Biochemist: The target is an NAD(P)-binding protein from Aspergillus, possibly a single domain of it. Its sequence is MLRGVAFITGAASGIGKATAYSLARHGVRQLAIADINFPAAQETAHDLQTQFSDVQALPLNLDVTDPASIQNAITETVAQFGRIDYAVNSAGIVGSTAYSSEHDIASWQKTLDVNLNGVWMTSREEITVMLTQEKLDERFGSCS

The starting design is a 63-residue minibinder: SDERDPIVINQFYEGGRPVVKATVYPKDDDPELIRKARELLRITTEDFPLSIEYDFELETERR

This is the structural model for those sequences.
């Protein structure tokens, strides 16, 4: 049974949404549901709490290509749940179905930006916070 | 393992194939953290389409 706080990007659709459900099914009870489509993130968070009555799901608006948006979403997660233990960065996968059709150059550039820059920028911000929270926990005497 | 040990799952495309990579940041050798990261990889991907081949990777980053 997993325990801890999950922060999931790209969580409103596709594989990211499936990941959120799988984590809740395996015992995660505190999940930040982050997506650029905020209404869809709200729907996912609502559905999770309906299916798992003891789950707390925090919907967040997140653009993984915007460093300020990343930092805000992480800050809100820590404010609500106190920590992040599992960070799942799925936003890059959501745009992958574009291979089957023609897209204008702007749409193709956005897909690359999410896959290359957004995943790495989000990962760096997540790691910075997660390693910092570990130090604070040890200063107050371990929570185990 | 200790809940303070971060596990990051990155899901992205590389070379036209989907990649799921778990990264852990242990202070010392920690076989229990490695086991937890592999379990998390399986859990986070258990509902993925079976018709698509995924590359699954586990990396250790020392701090």
């Amino acid at each position: 049974m997993l325990r801890g706080v999950a922060f999931i990007t790209g969580a409103a659709s596709g594989i990211g949404k499936a990941t959120a459900y799988s984590l809740a099914r395996h015992g995660v009870r505190q999940l930040a549901i982050a997506d650029i489509n905020f209404p869809a993130a709200q729907e996912t968070a609502h559905d999770l709490q309906t299916q798992f009555s003891d789950v707390q799901a925090l919907p967040l608006n997140l653009d993984v290509t915007d460093p300020a948006s990343i930092q805000n979403a992480i800050t809100e997660t820590v404010a609500q749940f106190g920590r992040i233990d599992y960070a799942v960065n799925s936003a890059g996968i959501v745009g992958s179905t574009a291979y089957s059709s023609e897209h204008d150059i702007a749409s193709w550039q956005k897909t690359l930006d999410v896959n290359l820059n957004g995943v790495w920028m989000t990962s760096r911000e997540e790691i910075t916070v997660m390693l910092t929270q570990e130090k604070l926990d040890e200063r107050f005497g371990s929570c185990s | 393992s200790d809940e303070r040990d971060p596990i990051v799952i990155n899901q992205f495309y590389e070379g036209g194939r989907p990649v799921v990579k778990a990264t852990v940041y242990p202070k010392d050798d920690d076989p229990e953290l490695i086991r937890k990261a592999r379990e998390l990889l399986r859990i986070t991907t258990e509902d993925f389409p079976l018709s698509i081949e995924y590359d699954f990777e586990l990396e250790t980053e020392r701090r």

Where does it sit?

Structural biologist: Its first strand pairs with the target's backbone from D85 to N89, while its first helix lies against the target helix carrying S22 and H26. All structures and binding changes here are computed, with no measurement to confirm them.

Biochemist: True or false: T44I is predicted to weaken the binder.

Structural biologist: False; predicted binding barely shifts. In the binder's helix, T44 touches target T19 and L23, and its backbone hydrogen-bonds to T19. Isoleucine keeps only the T19 packing, so extra hydrophobic bulk seems to buy nothing. The starting sequence remains the working design.

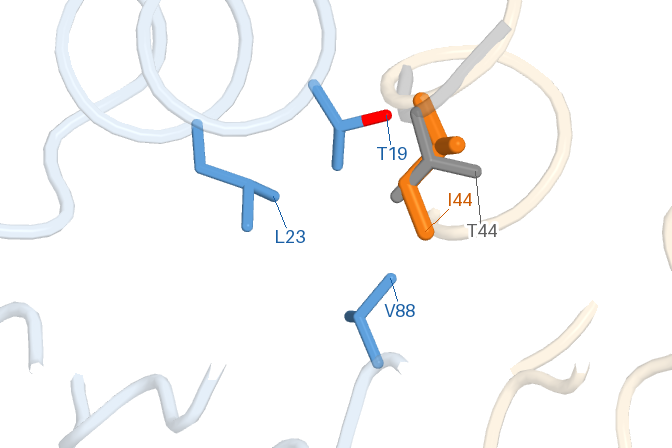
T44I beside target T19, L23 and V88, with the old side chain gray, the new one orange and target residues blue. In every panel, a dashed line is a polar contact in that particular model; some don't hold up in repeat predictions, and the text doesn't count them.

Biochemist: Do Q11L and E39R together make a better or a worse binder?

Structural biologist: Better, by prediction, and this mutant becomes the working design. On the binder's strand, leucine gives up glutamine's hydrogen bond to target S90 but still pairs with N89 and rests against S90 and I93. In the binder's helix, R39 grazes target M1 and L2, where glutamate had no steady partner. A nonpolar side chain may suit the surface by target I93, though either mutation could be responsible.

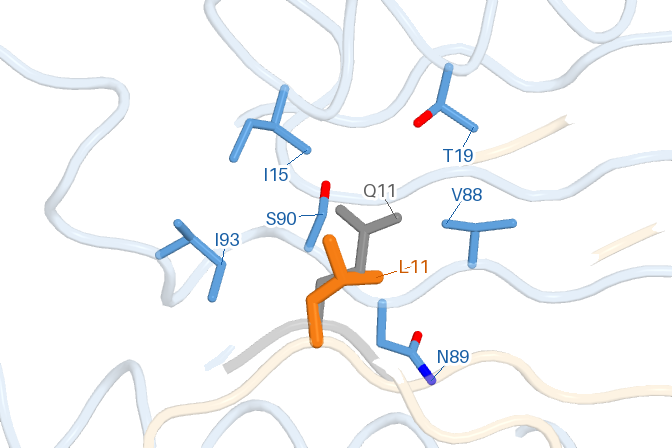
Q11L among target I15, V88, N89, S90 and I93.

Biochemist: Predict which way D2N shifts affinity.

Structural biologist: Neither way; affinity is likely unchanged, and the mutation is set aside. This loop position near the binder's N-terminus has no lasting target contact, with or without its charge.

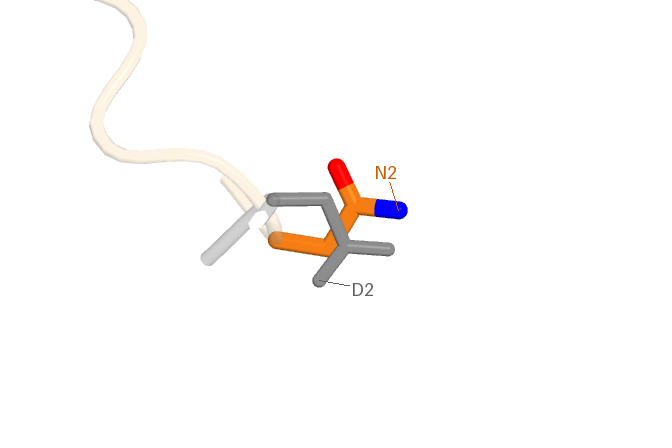
D2N, with no target residue near enough to draw.

Biochemist: True or false: Y13F with K36E weakens predicted binding.

Structural biologist: True, it is expected to weaken. The binder's strand residue Y13 touches target I93 and hydrogen-bonds with V94 and N115; phenylalanine, lacking the hydroxyl, retains only I93. At helix position 36, glutamate reverses the binder's local charge and keeps a hydrogen bond to target Y86, but loses lysine's packing there. This mutant cannot separate the two effects, and neither mutation is kept.

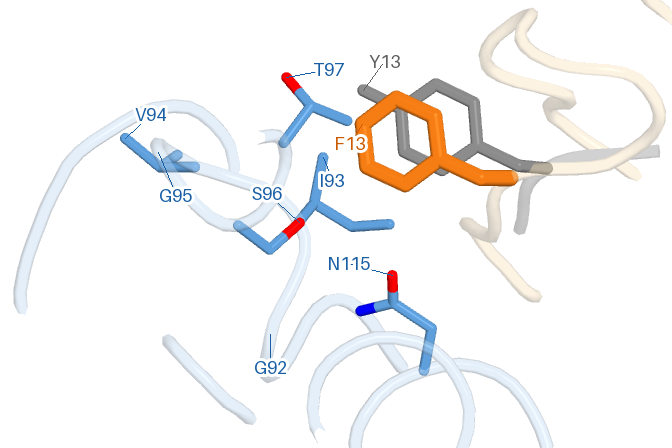
Y13F near target I93, V94, S96 and N115.

Biochemist: Would you judge V8D with N10Q better or worse?

Structural biologist: Far worse in the prediction. Binder V8 normally nestles against target A87 and I127, while binder N10 hydrogen-bonds to target N89 and touches V119. The mutant cannot be placed reliably, so its contacts are unknown. Burying a charge among nonpolar residues is a plausible cause, but the longer glutamine could also interfere.

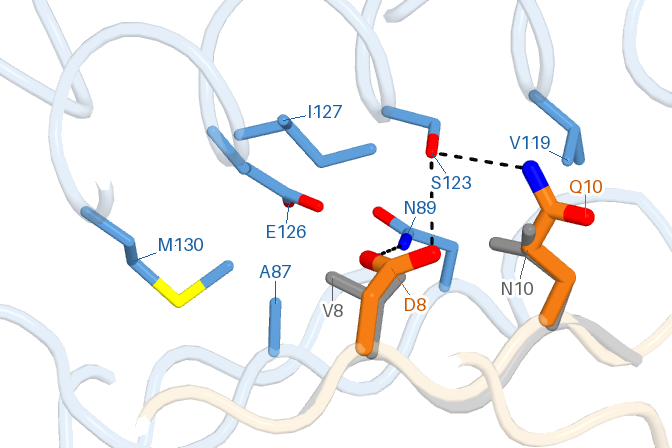
V8D and N10Q with target A87, N89, V119 and I127.

Biochemist: In which direction does Y25E move affinity?

Structural biologist: Downward; it likely drops sharply. The binder's loop tyrosine lies against target I127, whereas glutamate touches L131, and binder R63 loses its hold on target L131 and E134. A carboxylate is probably a poor cover for this hydrophobic helix face. Y25 stays.

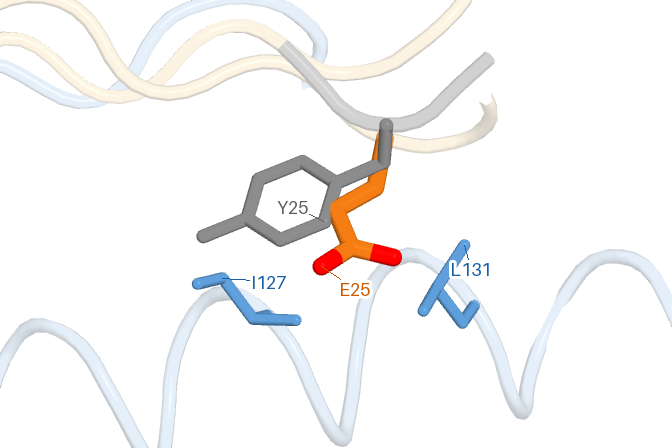
Y25E beside target I127 and L131.

Biochemist: True or false: I9A with N10D gives a weaker predicted binder.

Structural biologist: True, it is modelled as much weaker. Yet both strand positions keep their partners: target A87, V88 and N89 for position 9, and N89 and V119 for position 10. Elsewhere, binder Y13 and R63 lose polar links to the target. The contacts hardly explain so large a drop; alanine may fill less space, or aspartate may be costly to bury.

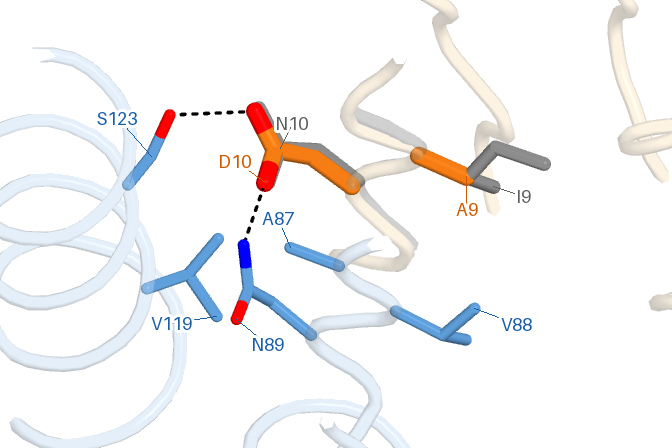
I9A and N10D against target A87, V88, N89 and V119.

Biochemist: Does K36L make the binder better or worse?

Structural biologist: Far worse, as computed, so K36 stays. Leucine still leans on target Y86 but cannot hydrogen-bond to it. The earlier glutamate kept the bond without the packing, so lysine may suit this spot because its long chain and amino tip supply both.

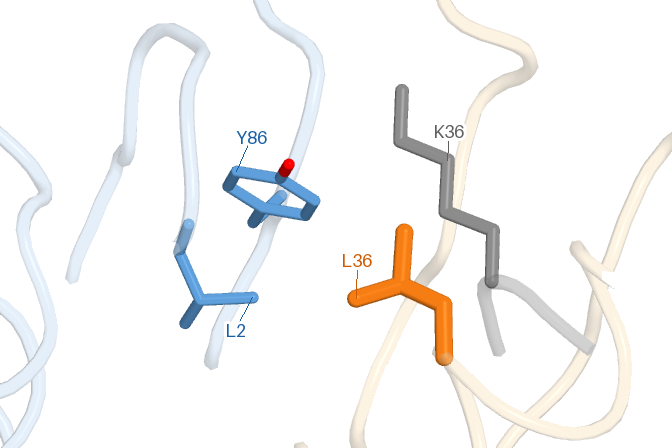
K36L next to target L2 and Y86.

Biochemist: Predict how D2N with T60V shifts affinity.

Structural biologist: Upward; affinity likely rises, and both join the working design. Neither position has a steady target partner before or after, so contacts offer no explanation. Since D2N alone was neutral, T60V is the likelier contributor, perhaps because valine stabilizes the binder's third strand.

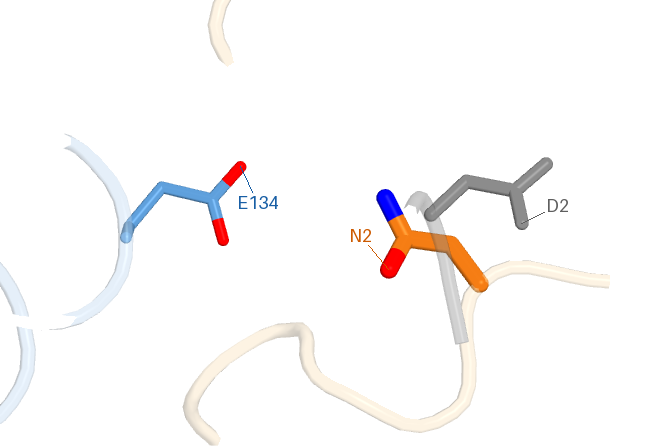
D2N with target E134.

Biochemist: True or false: E46D with F48L lowers predicted affinity.

Structural biologist: True, binding is expected to weaken. In the binder's helix, the shorter aspartate keeps the salt bridge to target R25 and the hydrogen bond to H26 but loses S22. In the following loop, leucine touches target I15 as phenylalanine did. Which mutation matters is unresolved, and both are dropped.

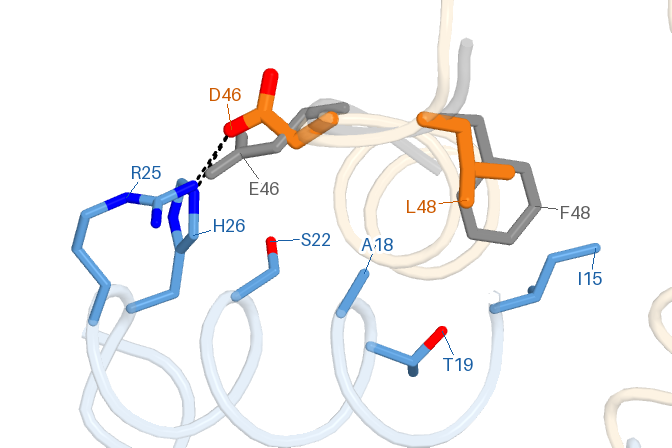
E46D and F48L along target I15, S22, R25 and H26.

Biochemist: Is the Y54F mutant a better or a worse binder?

Structural biologist: Neither; predicted binding stays comparable, and Y54 remains. Either ring in this binder loop meets target I15, suggesting that the hydroxyl adds little.

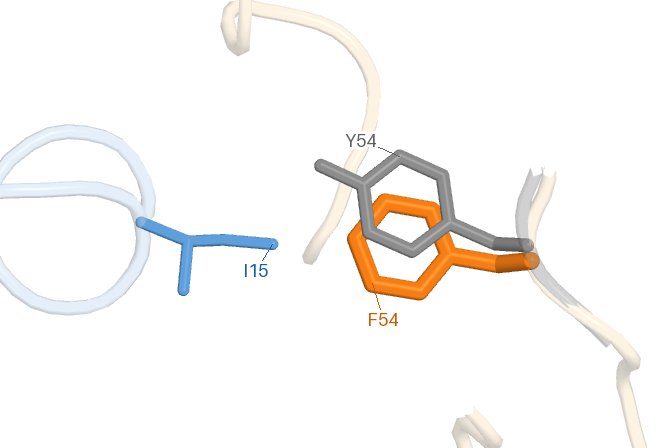
Y54F beside target I15.

Biochemist: Which way should E46L move affinity?

Structural biologist: Neither way; it is likely unchanged. Glutamate's hydrogen bonds to target S22 and H26 and its salt bridge to R25 give way to glancing contacts. Those bonds seem dispensable, perhaps because water competes for them, so losing target S22 is a doubtful explanation for the E46D and F48L result. The working design keeps E46.

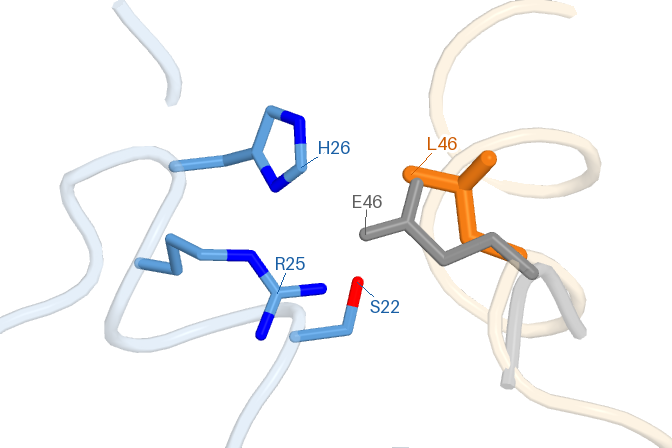
E46L facing target S22, R25 and H26.

Biochemist: True or false: D5S with P6R weakens modelled binding.

Structural biologist: True, and the predicted loss is large. In the binder's opening loop, D5 sits near the like charge of target E134, and P6 rests on target M130. No dependable arrangement emerges for the mutant. Removing a repulsion ought to help, so I suspect the loss of proline's rigidity and packing, but the pair leaves that unproven.

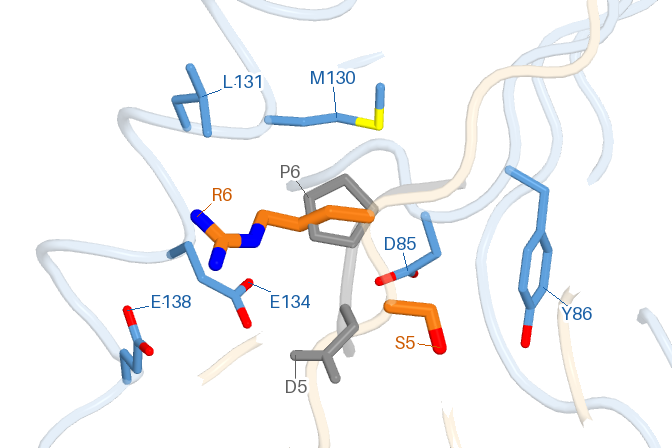
D5S and P6R near target M130, L131 and E134.

Biochemist: How would you assess F48A, better or worse?

Structural biologist: Neither; computed binding is comparable, and the mutation is not adopted. Alanine loses the ring's contact with target I15, while binder R39 and D47 pick up contacts with target L2 and S22, respectively. Either these compensate or the ring contributes little.

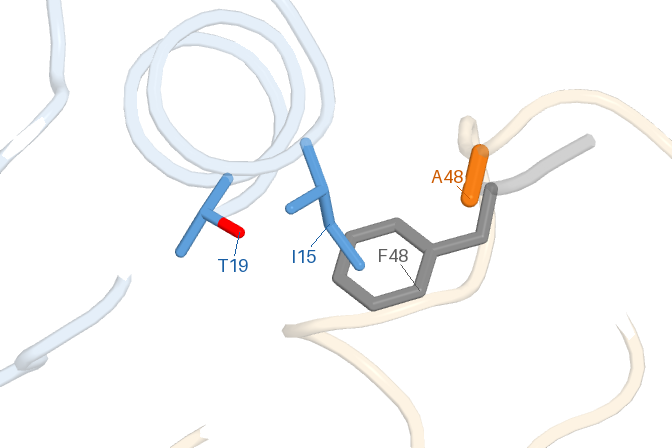
F48A near target I15 and T19.

Biochemist: Predict the direction for L11F with Y25E.

Structural biologist: Downward; affinity likely falls steeply. Phenylalanine keeps leucine's contacts and adds target V88, but glutamate again loses target I127. Y25E alone was very damaging and could account for this, leaving the value of L11F unknown. Neither is kept.

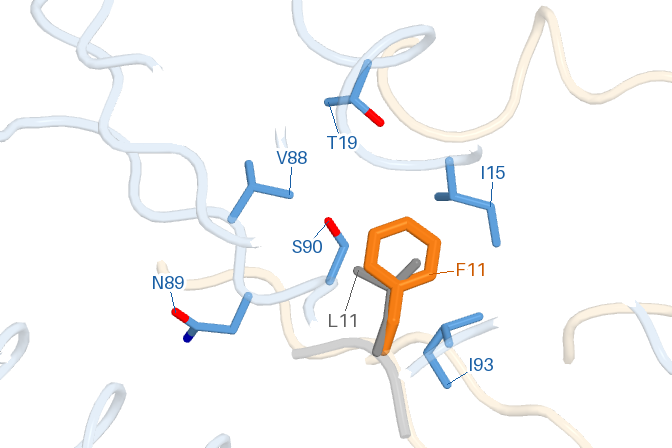
L11F among target I15, V88, S90 and I93.

Biochemist: True or false: F12W with Y54F is expected to bind more weakly.

Structural biologist: True, the prediction is weaker. The binder's strand residue F12 contacts target L116, whereas tryptophan only brushes I93, and binder F54 now loses target I15. Y54F alone was neutral, which points toward the bulkier tryptophan fitting poorly. The working design is unchanged.

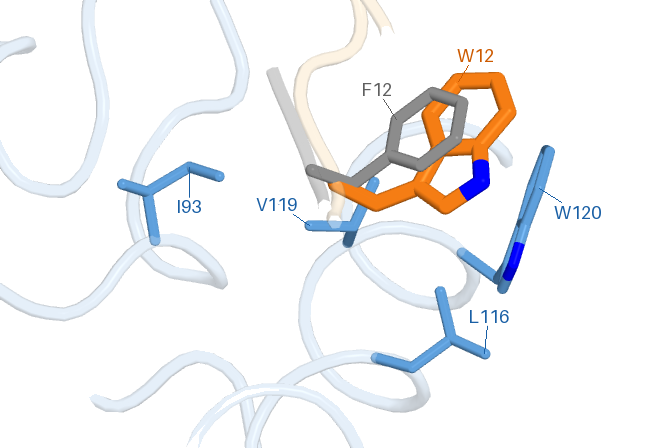
F12W with target I93, L116, V119 and W120.

Biochemist: Does Y13F alone make a better or a worse binder?

Structural biologist: A better one, by prediction, and it enters the working design. Phenylalanine stays against target I93 while losing the contact with L112 and the hydrogen bond to V94's backbone. Lost contacts don't explain a gain, though stripping water from the hydroxyl may have cost more than its bond returned. This also casts suspicion on K36E in the earlier pairing, albeit in a slightly different background.

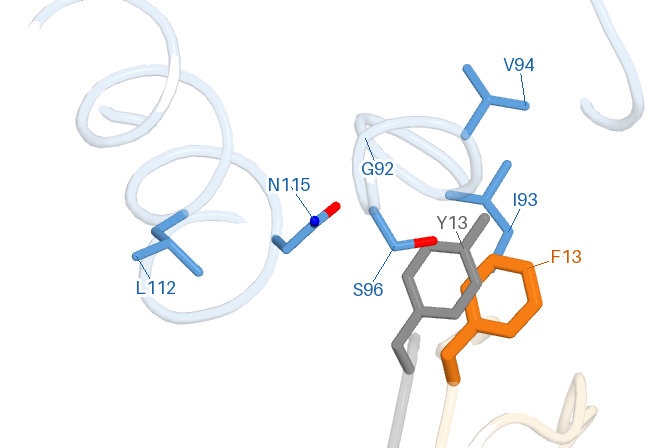
Y13F beside target I93, V94, L112 and N115.

Biochemist: Which design comes out best overall?

Structural biologist: The one carrying D2N, Q11L, Y13F, E39R and T60V. It is predicted to bind far better than the start, with a confidently modelled interface. Its sequence is SNERDPIVINLFFEGGRPVVKATVYPKDDDPELIRKARRLLRITTEDFPLSIEYDFELEVERR

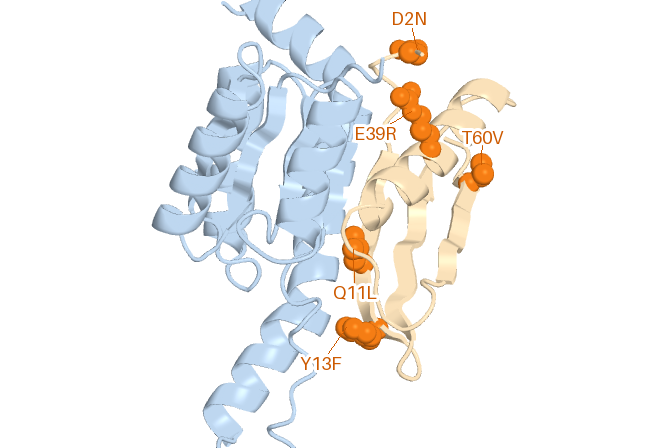
The final complex, with the target pale blue, the binder pale orange and side chains that differ from the start as orange spheres.

Biochemist: So what does this target want from a binder?

Structural biologist: The predictions favor a strand whose I7, I9 and L11 pair with the target's backbone at D85, A87 and N89. Its side chains are mostly nonpolar, with L11 and F13 against target I93, while binder N10 offers a neutral amide to target N89. Binder P6, V8 and Y25 cover the hydrophobic patch of target I127, L131 and M130, and binder K36 both touches and hydrogen-bonds to target Y86. Binder positions 44, 46, 48 and 54 each tolerate the single mutation tried there.

The predictions argue against glutamate at binder position 25 and leucine at 36. Less directly, because the evidence comes from paired mutations, they also discourage new charges at 6, 8 and 10, a smaller residue at 9, tryptophan at 12, glutamate at 36, and combining E46D with F48L.